Client: The target is an anti-sigma factor antagonist from Streptomyces: MVLDRHCRVPPEGTAMAASPSSLHVDIVSGFDPALVRVHGDLDIASAPSLRAALAPLLHRRVELDLTDVAFIDSSGINALTAHHRHCGLAGGRITVIESSRSVQRVLHITGVDAILTHPRDPEDPGRGRREDPPHTP

The starting design is a 71-residue minibinder: PSIKEIIIRKLKEMMEALSEIQKELTELLEIAEDAGDDKYYEEIEKILKIKFQQFAYVIFIYEDFVYDDDD

Backbone model:
């Protein structure tokens, strides 16, 4: 049997799966805006995984829950701000709705909280209006 | 490996080192906050802002080098 080589994209889980990334990204179905929960650190090792997980959502409104992110560095910040910028071009939006205290400090220190956590405009009728979920937690 | 690949690898190594420094500074911020030491918190915060700017510059150089179209 001859191994078929699709050269453009490595077959599932090749060298990229070998990277020691501890990042898990859960896209919670049934929500609009899309609810995305991130677990692990957002750093140079995991930033590519975050970018890949968010890339299919560029056209969507995304609410990002970073409560289980213990650490974020400049690579993680860059991944979030790059996605935010690309969302603006593609008609989507990303907002951090929750974060750990460590992440909150970094977002504040860098000033990125002004971009990603949106203080509500006084004329905007409340952000984050949610439909009832199909079932309770 | 090509010269370009070597430079890219070195820039990634620099970003990894800066990431580790930011991690240590973030842990020190937590220690200072838990101790209620506002002066040390503010000093560590100043250092962390500088390191974030330095890391951002390394990212800029890396991206400029990777996406250079002079070839």
């Amino acid at each position: 049997m001859v191994l078929d080589r699709h050269c453009r994209v490595p077959p599932e889980g090749t060298a990229m799966a070998a990277s020691p990334s501890s990042l898990h990204v859960d896209i919670v179905s049934g929500f609009d805006p899309a609810l995305v929960r991130v677990h692990g650190d957002l750093d140079i090792a995991s930033a590519p995984s975050l970018r890949a997980a968010l890339a299919p959502l560029l056209h969507r409104r995304v609410e990002l829950d970073l409560t289980d992110v213990a650490f974020i560095d400049s690579s993680g910040i860059n991944a979030l701000t790059a996605h935010h910028r690309h969302c603006g071009l593609a008609g989507g939006r990303i907002t951090v709705i929750e974060s750990s205290r460590s992440v909150q400090r970094v977002l504040h220190i860098t000033g990125v909280d002004a971009i990603l956590t949106h203080p509500r405009d006084p004329e905007d009728p409340g952000r984050g209006r949610r439909e009832d979920p199909p079932h309770t937690p | 490996p090509s010269i370009k690949e070597i430079i890219i690898r070195k820039l990634k190594e620099m970003m990894e080192a800066l990431s580790e420094i930011q991690k240590e500074l973030t842990e020190l911020l937590e220690i200072a906050e838990d101790a209620g030491d506002d002066k040390y918190y503010e000093e560590i915060e100043k250092i962390l802002k500088i390191k974030f700017q330095q890391f951002a510059y390394v990212i800029f150089i890396y991206e400029d080098f990777v996406y250079d179209d002079d070839d």

Where do they meet?

Consultant: The binder's two helices cover a target site that includes hydrophobic Ile44, Phe71 and Ile109, a polar stretch from Asp73 to Ser75, and basic Arg101 and Arg105. All structures and binding effects here are computed predictions, not experimental findings.

Client: Is mutating the binder's Lys12 to Ile, Gln22 to Asn and Phe52 to Ala predicted to strengthen or weaken binding?

Consultant: To weaken it greatly, leaving no reliable placement. Gln22, in helix 1, hydrogen-bonds to target Ser74, while Phe52, in helix 2, rests against Ser74 and Thr110. Shorter side chains may fall short of those partners. Lys12 only grazes target Ile44.

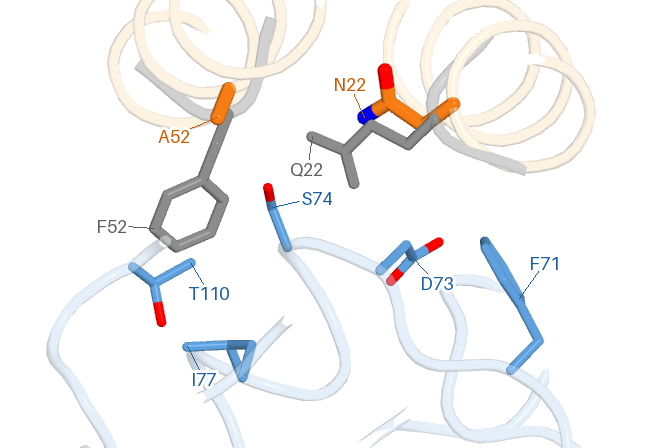
Phe52 to Ala and Gln22 to Asn overlaid on the earlier pose near target Ser74 and Thr110, with old side chains gray, new ones orange and target residues blue. Here and below, any dashes link polar atoms that lie close in one sampled model; the text goes by what most predictions agree on, which may be fewer bonds.

Client: Does a mutant with Ser19 to Arg, Gln22 to Lys and Glu30 to Gln hold on more tightly?

Consultant: Seemingly not; its predicted grip loosens sharply and its position becomes uncertain. Little Ser19 hydrogen-bonds to target Asp73, where arginine may be too bulky. Lysine also cannot accept hydrogen bonds as Gln22 can. Glu30 merely brushes target Arg105.

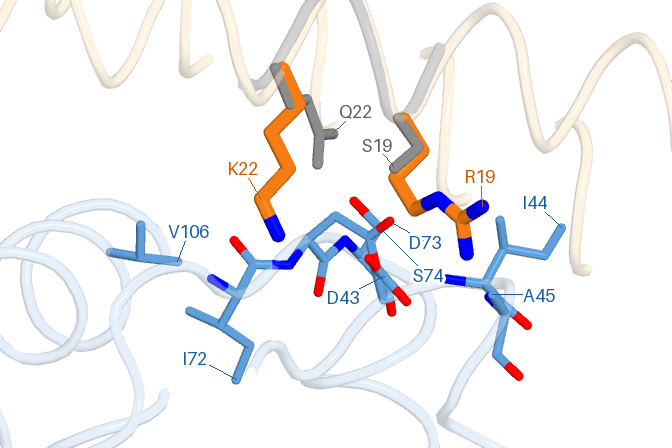
Ser19 to Arg and Gln22 to Lys overlaid on the earlier pose near target Asp73 and Ser74.

Client: Is binding lower or higher after Gln22 to Arg, Glu45 to Asp and Phe52 to Leu?

Consultant: Much lower, by prediction, with no dependable pose. Arginine may crowd target Ser74, and aspartate shortens Glu45's reach toward target Ile109, but the three effects cannot be separated.

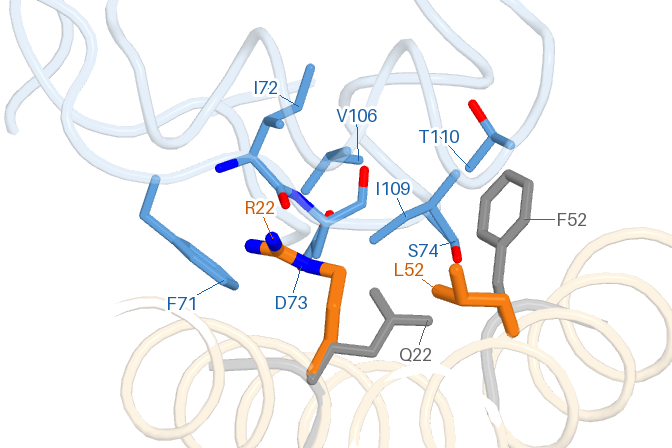
Phe52 to Leu and Gln22 to Arg overlaid on the earlier pose near target Ser74 and Thr110.

Client: Assume Met15 to Gln, Lys23 to Asp and Glu45 to Val. Is binding predicted to drop?

Consultant: Yes, steeply, and the docking is unresolved. The original residues lie against target Ile44, Phe71 and Ile109, respectively. More polar or shorter replacements plausibly cover those hydrophobic groups less well.

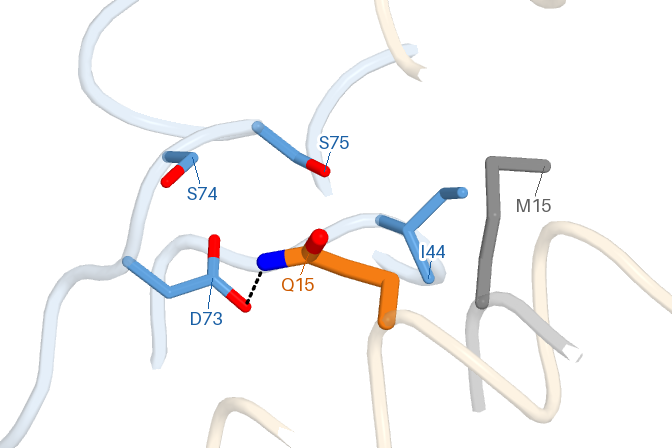
Met15 to Gln near target Ile44 and Asp73.

Client: Would Lys23 to Leu, Glu33 to Met and Ile59 to Thr strengthen or weaken binding?

Consultant: They are predicted to weaken it severely, without a trustworthy pose. Methionine cannot keep Glu33's salt bridges to target Arg101 and Arg105, and threonine offers less surface than Ile59 to target Ser74, Ser75 and Asn78. Position 23 loses its charge too, so the cause is unclear.

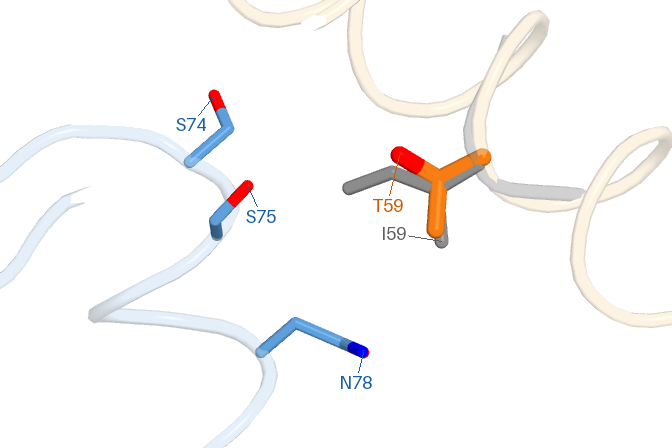
Ile59 to Thr overlaid on the earlier pose near target Ser74, Ser75 and Asn78.

Client: Do Glu16 to Trp, Ser19 to Pro and Phe55 to Met tighten the hold?

Consultant: Seemingly not; the modelled hold loosens, with no settled placement. Proline removes the hydroxyl that bonds to target Asp73 and may distort helix 1. The other mutations alter contacts with target Ile44, Asp73 and Ser74, so they could contribute.

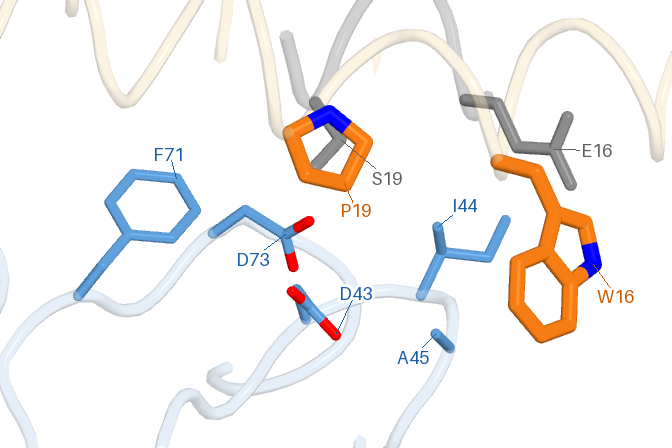
Ser19 to Pro and Glu16 to Trp overlaid on the earlier pose near target Ile44 and Asp73.

Client: Is binding lower or higher after Ala56 to Met?

Consultant: Predicted binding is much higher. Ala56, in helix 2, has no lasting target contact, whereas methionine reaches target Ser74 and Asn78. Its long, flexible side chain probably fills empty space. This lone mutation earns the credit, and the mutant becomes the working design.

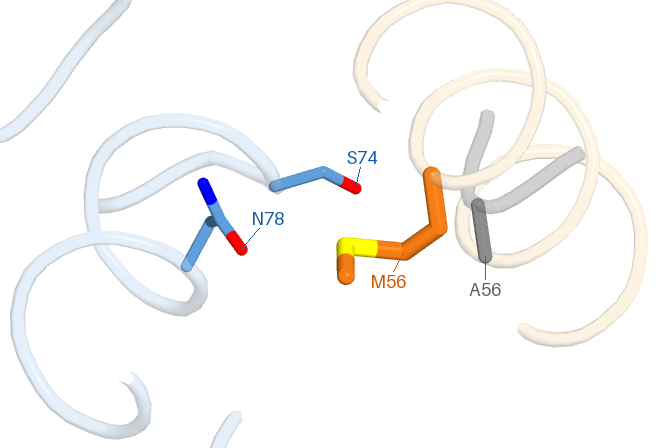
Ala56 to Met beside target Ser74 and Asn78.

Client: Suppose we add Glu33 to Asp, Phe52 to Leu and Tyr67 to Ala. Is binding predicted to drop?

Consultant: Yes, it is. Asp33 loses the salt bridges here and only skims target Arg101. Leu52 keeps a backbone hydrogen bond to target Ser74 but shifts from Ile77 toward Val106 and Ile109. Position 67 has no regular contact either way. The lost charge pairing may contribute, though nothing isolates it.

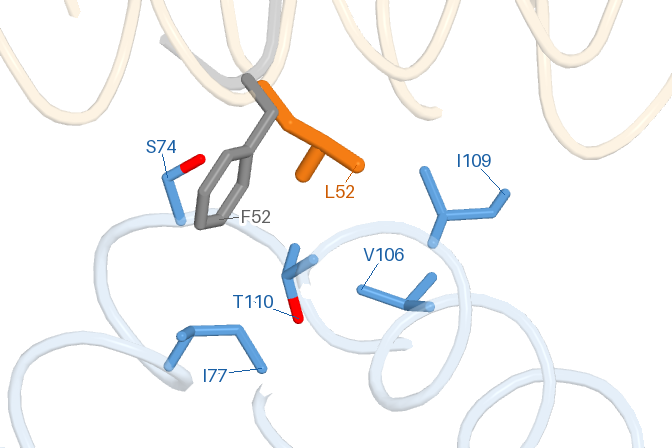
Phe52 to Leu among target Ile77, Val106, Ile109 and Thr110.

Client: Are Lys23 to Arg, Tyr41 to Phe and Phe55 to Met predicted to strengthen or weaken binding?

Consultant: To strengthen it. Arg23 still lies on target Phe71 and adds salt bridges to target Asp41 and Asp43, which suit its broad, positive tip. The binder's Phe41, in helix 2, settles against target Arg105, which tyrosine only grazed. Met55 keeps contact with target Ser74 but leaves Asp73. All three enter the working design, with the credit undivided.

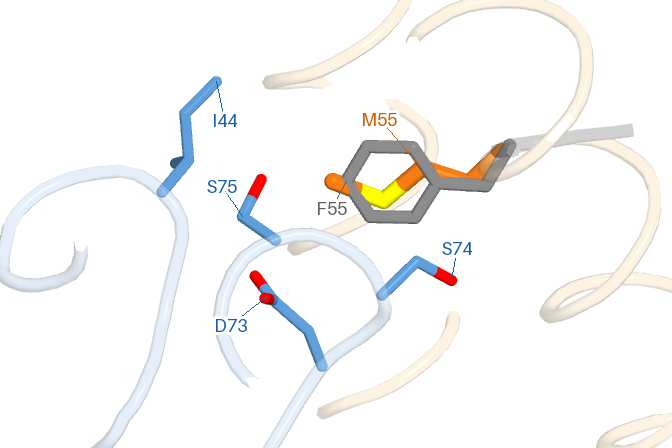
Phe55 to Met near target Ile44, Asp73 and Ser74.

Client: Does a mutant with Met15 to Ile, Gln22 to Met and Arg23 to Met hold on more tightly?

Consultant: Seemingly not; its predicted grip is far looser. Contacts with target Ile44 and Phe71 survive, but position 22 loses its hydrogen bonds to target Ser74, and position 23 its salt bridges. Hydrophobic contact apparently fails to cover the combined loss.

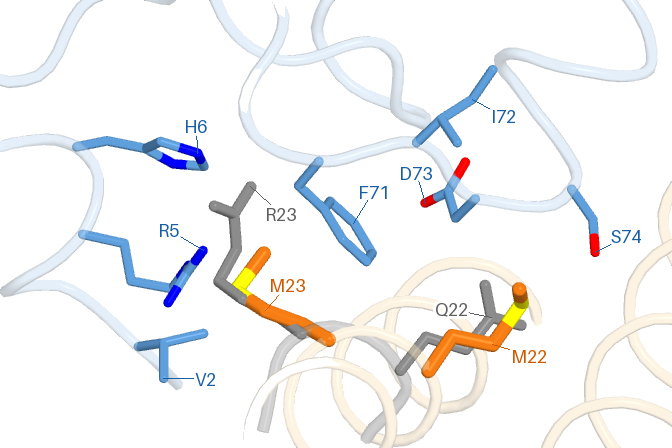
Gln22 to Met and Arg23 to Met near target Phe71, Asp73 and Ser74.

Client: Is binding lower or higher after Gln22 to Ile, Glu33 to Asp and Phe52 to Leu?

Consultant: Higher, in the prediction, and this becomes the working design. Ile22 sits against target Phe71 and Asp73 without glutamine's hydrogen bonds, so those look dispensable. Leu52 stays against target Val106 and Thr110, Met55 gains target Ile44 as Met15 loses it, and Asp33 now keeps the salt bridges to target Arg101 and Arg105. Asp33 and Leu52 appeared together in a poorer mutant, so their surroundings seem to matter.

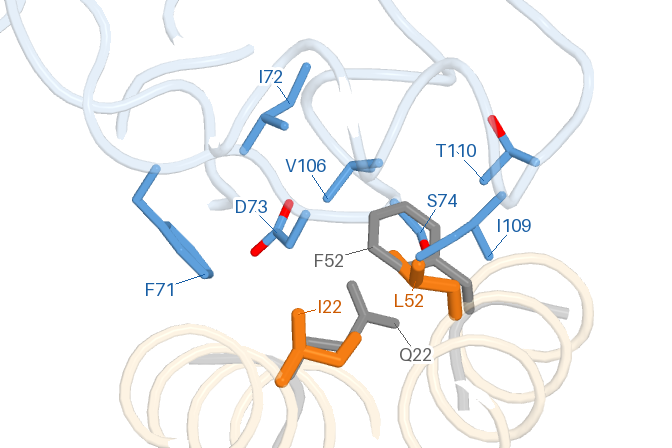
Phe52 to Leu and Gln22 to Ile near target Phe71, Asp73, Val106 and Thr110.

Client: Assume Arg23 to Glu, Thr26 to His and Glu30 to Tyr. Is binding predicted to drop?

Consultant: Yes, heavily, with no credible pose. Glutamate would face target Asp41 and Asp43, probably turning attraction into repulsion. Histidine may also crowd target Phe71, which Thr26 touches. Glu30's contacts are marginal.

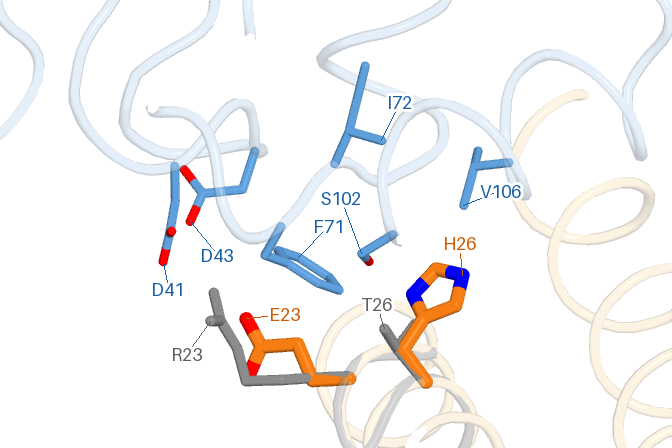
Arg23 to Glu and Thr26 to His overlaid on the earlier pose near target Asp41, Asp43 and Phe71.

Client: Would Glu5 to Arg, Glu30 to Leu and Asp33 to Asn strengthen or weaken binding?

Consultant: Neither; predicted binding stays about the same, so the working design stands. Neutral Asn33 forfeits the salt bridges, but Leu30 meets target Ser102 and the binder's Leu29 meets target Arg105, perhaps compensating. Position 5 stays out of steady contact.

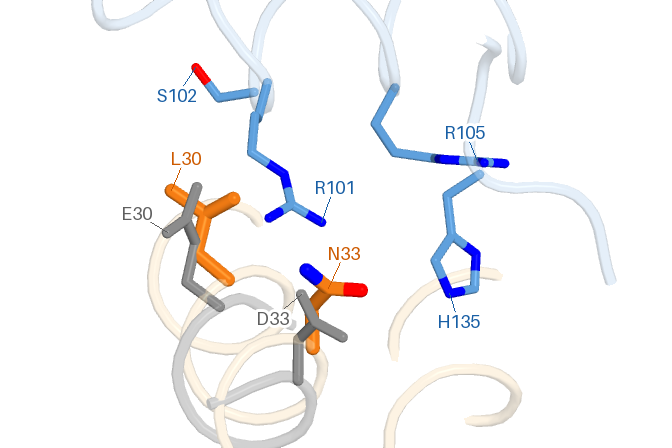
Asp33 to Asn and Glu30 to Leu near target Arg101, Ser102 and Arg105.

Client: Do Glu16 to Ile, Arg23 to Asp and Ile59 to Thr tighten the hold?

Consultant: Seemingly not; the computed hold is far weaker and the placement unreliable. Again an acid would face target Asp41 and Asp43, although altered contacts with target Ile44, Ser74 and Ser75 could share the blame.

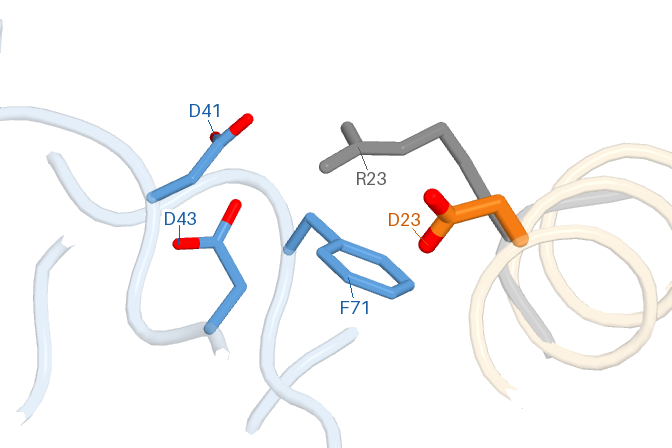
Arg23 to Asp overlaid on the earlier pose near target Asp41, Asp43 and Phe71.

Client: Is binding lower or higher after Glu30 to Leu, Asp34 to Asn and Phe41 to Val?

Consultant: Neither; the prediction is essentially unchanged, and so is the working design. Asn34 trades a salt bridge to target Arg101 for a hydrogen bond, and Val41 scarcely reaches target Arg105. Those losses may be offset as Leu30 leans on target Arg101 and Ser102 and the binder's Glu45 pairs with Arg105.

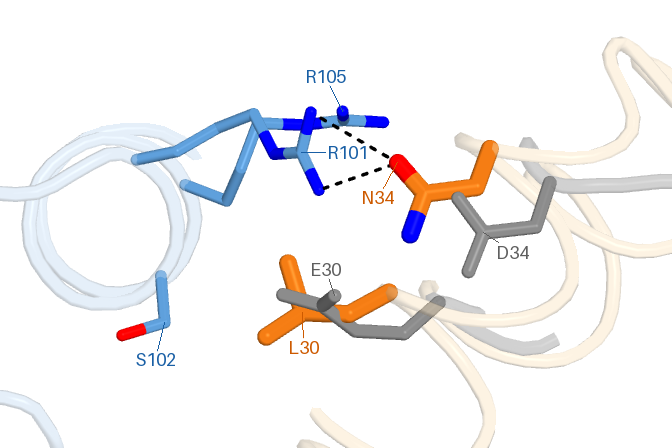
Glu30 to Leu and Asp34 to Asn near target Arg101, Ser102 and Arg105.

Client: Suppose Ile22 to His is introduced. Is binding predicted to drop?

Consultant: Yes, so isoleucine stays. Histidine touches the same target residues, Phe71 and Asp73, so its contacts alone don't explain the drop. Its polar ring may fit less snugly. Elsewhere, the binder's Asp33 loses target Arg105 while Glu45 gains it.

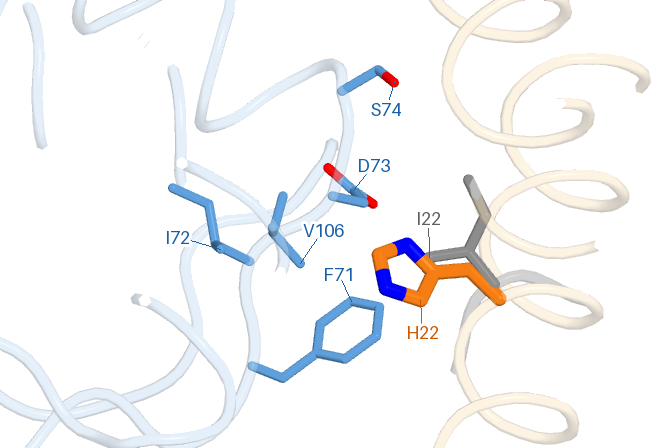
Ile22 to His near target Phe71 and Asp73.

Client: Which design comes out best overall?

Consultant: The one carrying Ile22, Arg23, Asp33, Phe41, Leu52, Met55 and Met56. It has a confidently modelled interface and is predicted to bind far better than the start: PSIKEIIIRKLKEMMEALSEIIRELTELLEIADDAGDDKYFEEIEKILKIKLQQMMYVIFIYEDFVYDDDD

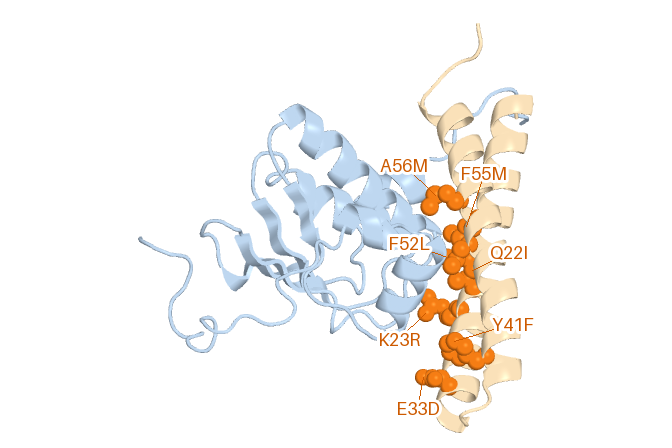
The final complex, with the target pale blue, the binder pale orange and side chains that differ from the start as orange spheres.

Client: What does this target want from a binder?

Consultant: The predictions most clearly favor a long hydrophobic side chain at binder position 56, with methionine against target Ser74, Ile77 and Asn78. They also prefer isoleucine to histidine at 22, beside target Phe71.

Evidence from combined mutations supports Arg23 facing target Asp41 and Asp43, small polar Ser19 at target Asp73, and hydrophobic Leu52, Met55 and Ile59 along helix 2. Binder Asp33, Asp34 and Phe41 suit the target's Arg101 and Arg105, though that edge tolerates trade-offs.

The predictions argue against acids at 23 and, more tentatively, against losing its positive charge, putting arginine or proline at 19, or shrinking 52 to alanine or 59 to threonine.